Q: The target is Death-associated inhibitor of apoptosis 2-like, from Protostomia.

Target sequence: MILLEKLASLEEENRALKDARSCKVCMRREAVITFLPCGHLATCQYCAPAFRRCIICRKRITAINRIVLA

Starting antibody Fv, numbered sequentially along each chain: VH: QVQLQESGPGLVKPSQTLSLTCSFSGFSLSSSTYAIGWIRQPSGKGLEWLAHIRRNGKTSYNPSLKSRLTISKDTSKNQVSLKITSVTAADTAVYFCARSYYSNLPPYDWGQGTLVTVSS VL: DIQMTQSTSSLSASVGDRVTITCRASQDIEIFVSWYQQKPGKAVKLLIYYASYLESGVPSRFSGSGSGTDYTLTISSLQQEDFATYFCLQVVEDGNTFGQGTKLEIK

Backbone model:
Amino acid sequence: MILLEKLASLEEENRALKDARSCKVCMRREAVITFLPCGHLATCQYCAPAFRRCIICRKRITAINRIVLA
Amino acid sequence: QVQLQESGPGLVKPSQTLSLTCSFSGFSLSSSTYAIGWIRQPSGKGLEWLAHIRRNGKTSYNPSLKSRLTISKDTSKNQVSLKITSVTAADTAVYFCARSYYSNLPPYDWGQGTLVTVSS
Amino acid sequence: DIQMTQSTSSLSASVGDRVTITCRASQDIEIFVSWYQQKPGKAVKLLIYYASYLESGVPSRFSGSGSGTDYTLTISSLQQEDFATYFCLQVVEDGNTFGQGTKLEIK
């Protein structure tokens, strides 16, 4: 019982971490595009072009930076 | 599975405080960037957003109702509560809670709603 | 505040019809709009977000389009289960507002 509760808690935490790293538009690919100047890592490279404002904070996007994840 | 369930008093007298609870399962506010919000719908009318709360306790309120609204959370119980003070017949509605992936993204999981009637 | 207007309050159609529901914003909302389906006794369901992205599990007969102030929801071939009320929502940090809703009725 205690072990099953611990496993369920760890599985929930892993799901939350994966959701946090996913593209906030398609939810299928990793977020790899950082919107500037706000600095939010929000979308994959395929979803980013649709937006003139950051989907997280609504600040206008003046540039993007694609990150490389190790 | 993710589930959200609203509960409330059903009937409230004018001038009293309406208290609502959203109980949810399948996710936790303490381990994610999720937000829980409240939306209401008077009979035969449109939807009106009321408030959101995030895991860090940051709140947002509908400006036209802010003086009467309080949203709070109990993360250990997976509950979010809404209080509305000084109710009138205009507060009669179905009340929904819903989950968003940030308070400023569209809610995508909704509860079934609970009817609250304000009547003398 | 941004006003969302659905000019048609109800619409009658037959199974198999192509149906278009419109939503107009009082100012440019830059595709920050979503569409919802509401049926009596059911949880409200997200259909479309960011104007044109289909929510997981939503049938492909639903689609969305638009830019600036004018947005549409389209059902390409109406099914019996699509009989519902549809509404749009804009999401801006300090004020989420819904359209008034369009009730889709079967002829």

A: All structures and outcomes here come from computer predictions, not measurements.

Q: With H: and L: marking the antibody's heavy and light chains, and target residues unprefixed, how should L:Glu30→Asp + L:Val92→Leu rank against the starting design?

A: Above it in predicted binding, so this mutant becomes the running best. In CDR-L1, the shorter L:Asp30 keeps the salt bridge and packing with Arg53. In CDR-L3, L:Val92 has no steady contact, whereas L:Leu92 lies against Arg58 and hydrogen-bonds to it through the backbone. That new contact may explain the gain, though neither change is tested alone.

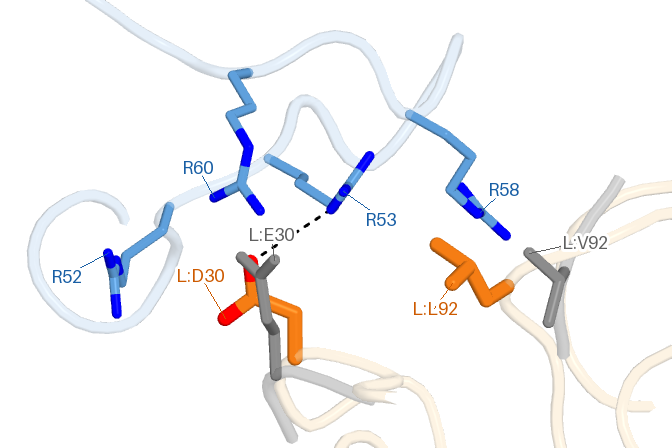
L:Glu30→Asp + L:Val92→Leu near target Arg53 and Arg58, with old side chains gray, new ones orange and target residues blue. Each close-up shows one of several predicted models, with close polar atoms joined by dashes; the text goes by what most predictions agree on, which may be fewer bonds.

Q: What is the predicted binding consequence of L:Tyr53→Phe + L:Val91→Thr?

A: Improvement, and both changes carry forward. Without the hydroxyl, the CDR-L2 ring at L:53 still touches Val25 and Ala50 and also reaches Phe51, a nonpolar patch that plausibly suits phenylalanine. L:Thr91 keeps valine's backbone hydrogen bond to Arg58. Elsewhere, H:Asn104 gains a hydrogen bond to the Ile55 backbone.

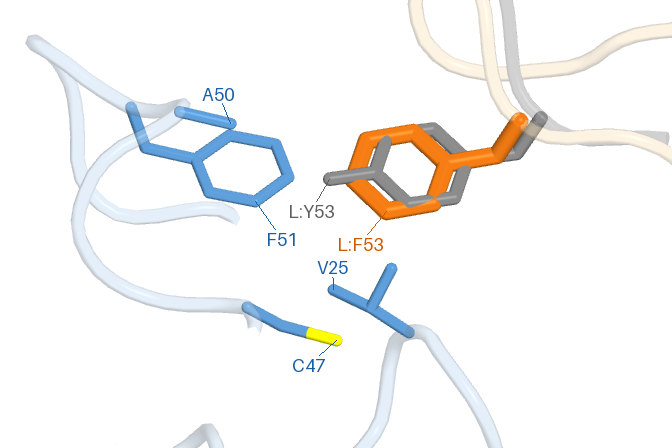
L:Tyr53→Phe beside target Val25, Ala50 and Phe51.

Q: What's the verdict on H:Gly26→Glu + L:Phe32→Gln?

A: Strongly unfavourable, with much weaker predicted binding. H:Gly26 in CDR-H1 only grazes Glu12 and Arg15, while L:Phe32 in CDR-L1 rests against Arg53, Ile55 and Arg58. The mutant cannot be placed reliably on the target, so its contacts are unknown. Losing the well-connected ring is the likelier cause.

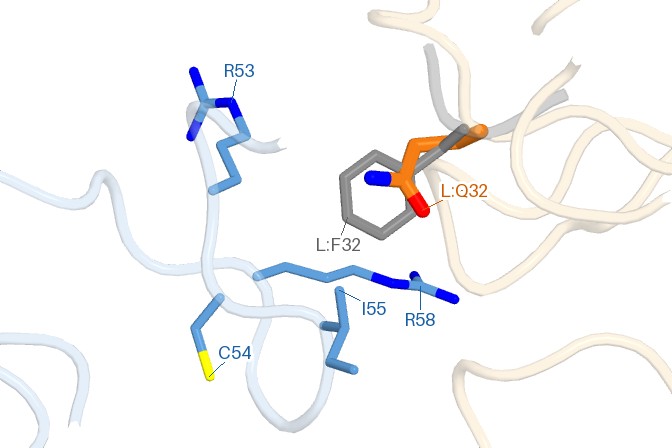
L:Phe32→Gln with target Arg53, Ile55 and Arg58.

Q: What impact does L:Tyr49→Trp + L:Phe53→His have on binding strength?

A: Predicted strength falls sharply. The framework residue L:Tyr49 lies against Val25 and hydrogen-bonds to its backbone; tryptophan gives up both and touches Met27 instead. The more polar L:His53 keeps Val25 but loses Ala50 and Phe51. The H:Asn104 bond to Ile55 and L:Asp30's packing with Arg53 also go. Both changes seem to loosen the hold on the nonpolar patch.

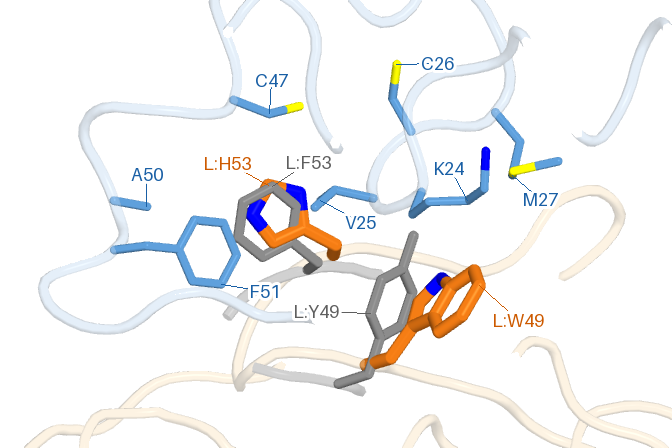
L:Tyr49→Trp + L:Phe53→His around target Val25, Met27, Ala50 and Phe51.

Q: Does H:Tyr102→Ile + L:Leu92→Trp gain or lose affinity?

A: It is predicted to lose affinity. H:Tyr102 in CDR-H3 spans Lys24 and Ile56, but isoleucine reaches only Ile56. L:Trp92 keeps the backbone bond to Arg58, yet its side chain settles against Arg53, where L:Asp30 stops packing. The bulky ring may simply be displacing a useful neighbour.

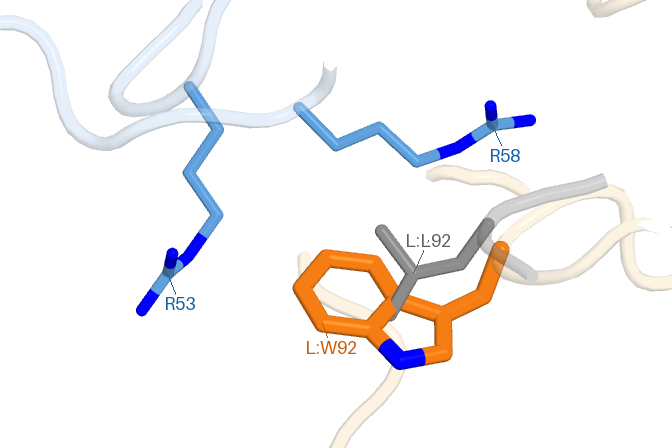
L:Leu92→Trp with target Arg53 and Arg58.

Q: Where should L:Phe32→Ser + L:Phe53→Trp rank against the running best?

A: Far below it in predicted binding, with no dependable picture of the complex. Serine is presumably too small to replace L:Phe32 against Arg53, Ile55 and Arg58. Tryptophan might crowd Val25, Ala50 and Phe51, where L:Phe53 fits, but its share of the loss is unknown.

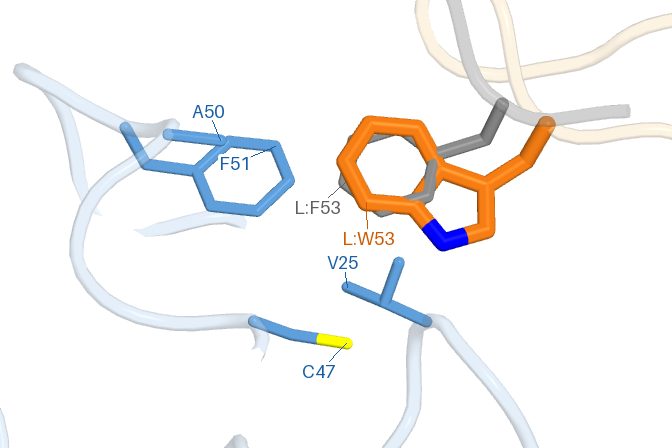
L:Phe53→Trp beside target Val25, Ala50 and Phe51.

Q: What verdict describes the expected effect of L:Phe32→Tyr + L:Leu92→Ile on binding?

A: Decline. L:Tyr32 keeps Arg53 and Ile55 and adds hydrogen bonds to the backbone of Arg53, Cys54 and Ile55, but no longer lies against Arg58. L:Ile92 loses leucine's backbone bond and only brushes that arginine. L:Asp30 picks up Arg52, while H:Asn104 loses its bond to Ile55. The new hydrogen bonds apparently cannot make up for a weaker hold on Arg58.

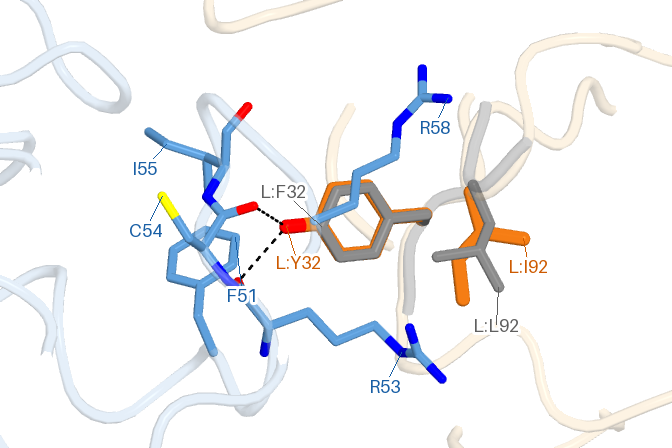
L:Phe32→Tyr + L:Leu92→Ile near target Arg53, Cys54, Ile55 and Arg58.

Q: And the verdict on H:Phe27→Pro + H:Leu105→Trp + L:Phe32→Lys?

A: Very unfavourable for predicted binding, and no convincing bound arrangement emerges. In the running best, H:Phe27 only skims Glu12, and H:Leu105 hardly meets Lys24 and Ile55. Lysine at L:32 would put a positive charge where the ring lies between Arg53 and Arg58. Repulsion is plausible, though the heavy-chain changes could also distort their loops.

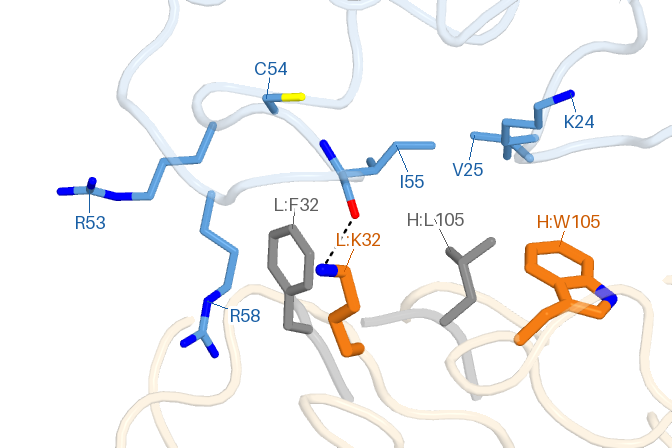
L:Phe32→Lys + H:Leu105→Trp with target Lys24, Arg53, Ile55 and Arg58.

Q: How does H:Tyr101→Arg + H:Asn104→His + L:Ile31→Val affect binding strength?

A: Predicted strength increases, making this the running best. In CDR-H3, H:His104 gives up asparagine's contacts with Ile55, stays against Ile56 and Arg58, and hydrogen-bonds to Arg58. H:Arg101 only grazes Met27, where tyrosine packs, and L:Val31 keeps isoleucine's contact with Phe51. L:Phe53 gains Cys47, while H:Tyr34 loses its hydrogen bond to Asp19. A firmer grip on Arg58 may help, but no change can be credited alone.

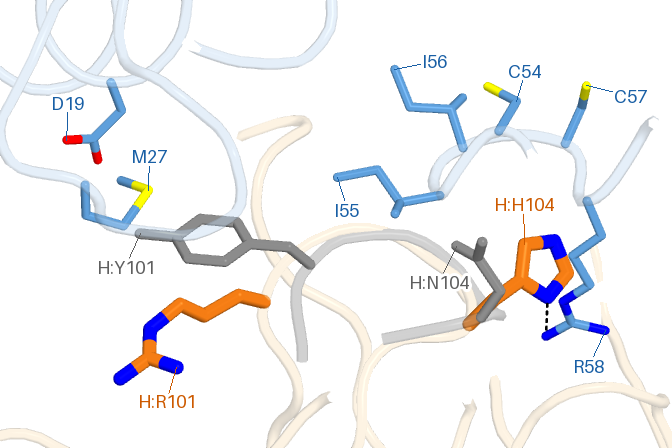
H:Asn104→His + H:Tyr101→Arg near target Met27, Ile56 and Arg58.

Q: Is affinity gained or lost with H:Tyr102→Gly + H:His104→Arg?

A: Lost, according to the prediction. Glycine has no side chain to replace H:Tyr102 against Lys24. H:Arg104 still touches Arg58 and bonds to it through the backbone, but loses Ile56 and brings like charges together. Arg58 also loses a salt bridge with L:Asp94 and the backbone bond from L:Leu92. Added packing by L:Leu92 on Arg58 and H:Arg101 on Met27 evidently falls short.

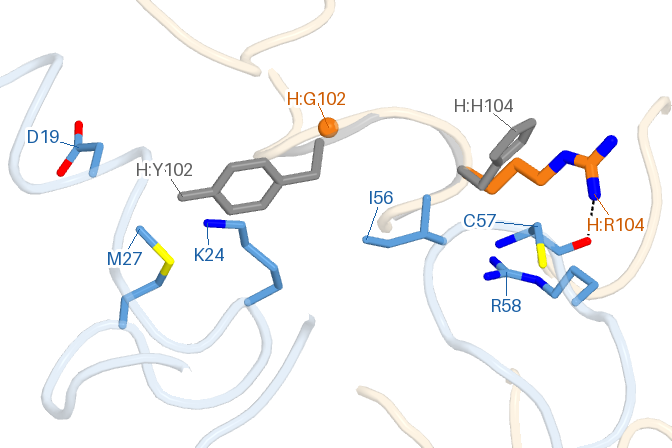
H:His104→Arg + H:Tyr102→Gly with target Lys24, Ile56 and Arg58.

Q: How should H:Ser103→Ile + L:Asp30→Tyr + L:Phe32→Asp rank against the running best?

A: Far lower in predicted binding. L:Tyr30 touches Arg53 but cannot keep aspartate's salt bridges to Arg52 and Arg53. L:Asp32 trades the ring's broad packing for a salt bridge to Arg58, while L:Asp94 loses its own and L:Leu92 gains packing there. Neither residue at H:103 makes steady contact. Opposite charge seems a poor substitute for the ring.

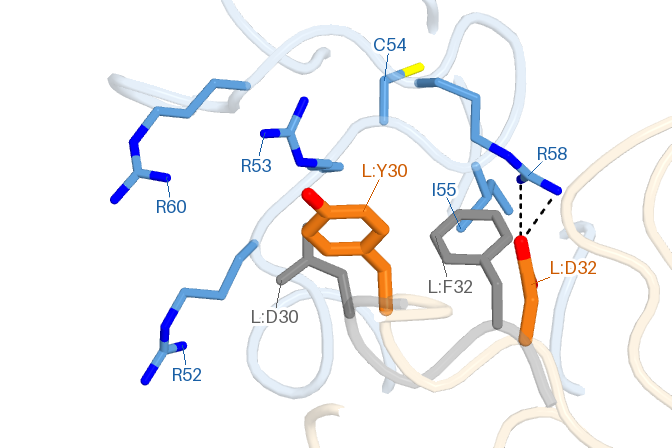
L:Phe32→Asp + L:Asp30→Tyr near target Arg52, Arg53 and Arg58.

Q: What is predicted for binding with L:Phe32→Ala + L:Tyr50→Lys?

A: Decline, and a steep one. L:Tyr50 in CDR-L2 covers Val25, Phe51 and Ile55, and shares Ile55 with L:Phe32. With both rings replaced, the antibody's position on the target is uncertain. A methyl group and a flexible, charged chain probably cover this largely nonpolar surface poorly.

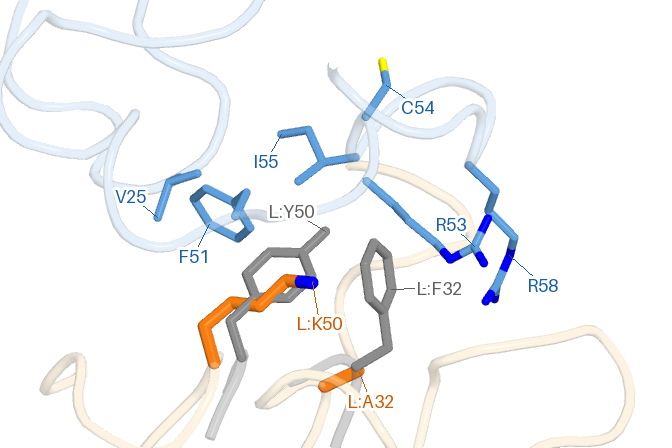
L:Tyr50→Lys + L:Phe32→Ala around target Val25, Phe51, Ile55 and Arg58.

Q: What's the verdict on H:Ser28→Gly + H:Ser103→Gly?

A: Neutral. Predicted binding is about the same, and the running best stands. H:28 only brushes Glu12 as either residue, and H:103 has no steady contact before or after, although L:Leu92 gains packing with Arg58. These serine side chains appear to contribute little.

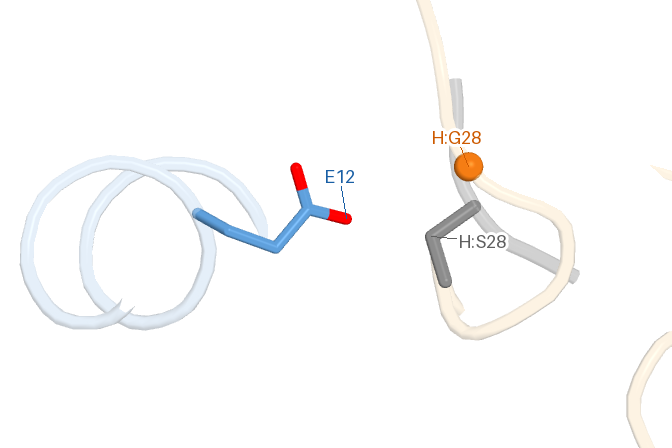
H:Ser28→Gly beside target Glu12.

Q: What does L:Phe32→Asp + L:Phe53→Tyr + L:Leu92→Tyr do to binding strength?

A: Predicted strength drops greatly. This time L:Asp32 makes no lasting contact. L:Tyr53 keeps Val25 and Cys47 but loses Ala50 and Phe51. L:Tyr92 retains the backbone bond to Arg58 and adds packing and hydrogen bonds with Arg53, while L:Asp30 loses its hold on Arg53 and leans against Arg52. As with tryptophan, a large ring at L:92 seems to compete with L:Asp30. H:Arg101 gains packing with Met27, to little apparent benefit.

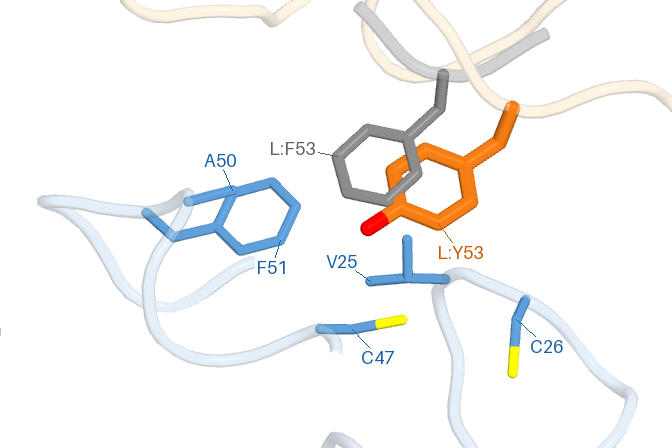
L:Phe53→Tyr with target Val25, Cys47, Ala50 and Phe51.

Q: Does H:Ser103→Phe + L:Tyr50→Ile gain or lose affinity?

A: It is expected to lose a great deal. H:Phe103 reaches Ile56, which serine does not, but L:Ile50 keeps only Phe51, releasing Val25 and Ile55. L:Phe53 loses Phe51, and L:Asp30 trades its Arg53 salt bridge for packing with Arg52 and hydrogen bonds to the backbone of both arginines. Being hydrophobic seems insufficient at L:50; the ring's breadth probably matters.

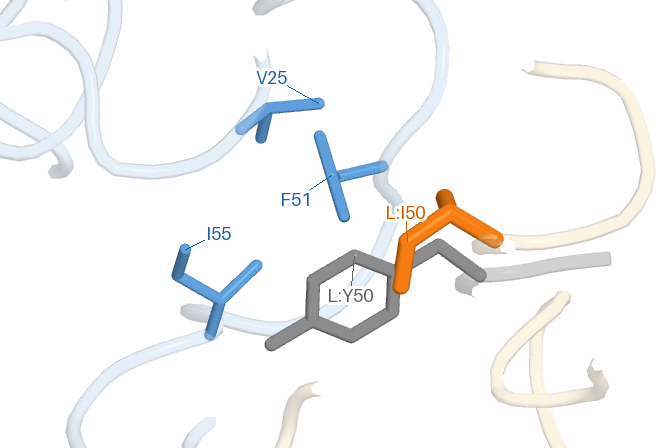
L:Tyr50→Ile beside target Val25, Phe51 and Ile55.

Q: Where should H:Tyr102→Met + H:His104→Met + L:Phe32→His rank against the running best?

A: Far beneath it in predicted binding. H:Met102 keeps Lys24 and adds Ile56. H:Met104 swaps Ile56 for Ile55 and still touches Arg58, but without histidine's hydrogen bond. L:His32 holds no steady contact, and L:Val31 loses Phe51, while H:Ser31 picks up Ala16. A smaller, polar ring seems unable to stand in for L:Phe32, though the methionines may share the blame.

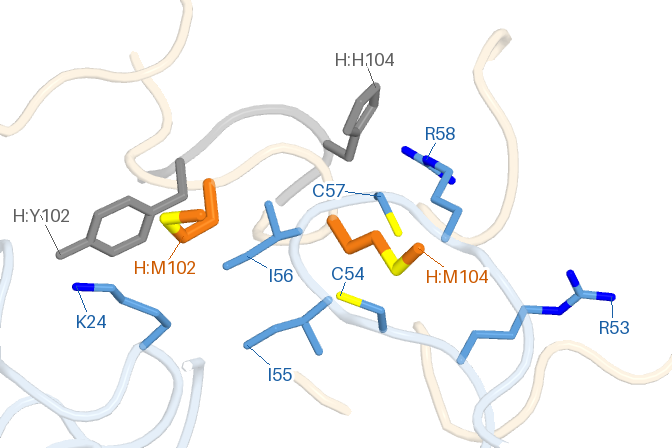
H:His104→Met + H:Tyr102→Met near target Lys24, Ile55, Ile56 and Arg58.

Q: Which design is best overall?

A: The one carrying H:Tyr101→Arg + H:Asn104→His + L:Glu30→Asp + L:Ile31→Val + L:Tyr53→Phe + L:Val91→Thr + L:Val92→Leu. Its predicted binding is far better than the start's, although the modelled interface is only moderately certain.

Final sequences: VH: QVQLQESGPGLVKPSQTLSLTCSFSGFSLSSSTYAIGWIRQPSGKGLEWLAHIRRNGKTSYNPSLKSRLTISKDTSKNQVSLKITSVTAADTAVYFCARSRYSHLPPYDWGQGTLVTVSS VL: DIQMTQSTSSLSASVGDRVTITCRASQDIDVFVSWYQQKPGKAVKLLIYYASFLESGVPSRFSGSGSGTDYTLTISSLQQEDFATYFCLQTLEDGNTFGQGTKLEIK

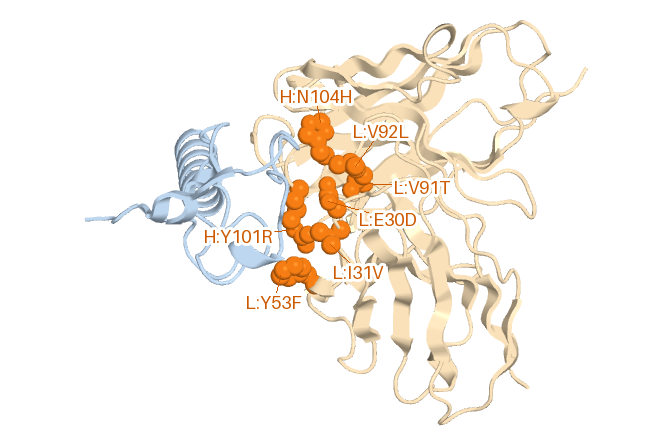
The whole final complex, with the target pale blue, the binder pale orange and side chains that differ from the start as orange spheres.

Q: What does this target want from a binder?

A: The predictions favour aromatic cover for its nonpolar surface, mostly from the light chain. L:Tyr49, L:Tyr50 and L:Phe53 gather around Val25, with L:Tyr50, L:Phe53 and L:Val31 meeting Phe51. L:Phe32 bridges Arg53, Ile55 and Arg58. Every mutant replacing it fares worse, the tyrosine one least so, though each carries other changes too.

Around the arginines, they favour acids and hydrogen-bonding partners: L:Asp30 for Arg52 and Arg53, and L:Asp94, H:His104 and the backbones of L:Thr91 and L:Leu92 for Arg58. H:Tyr102 is best kept against Lys24, whereas H:28 and H:103 tolerate glycine.

They argue against small or charged replacements for L:Phe32 and L:Tyr50, large rings at L:92, and positive charge beside Arg58. New contacts are not worth having at the cost of the aromatic core or the hold on the arginines.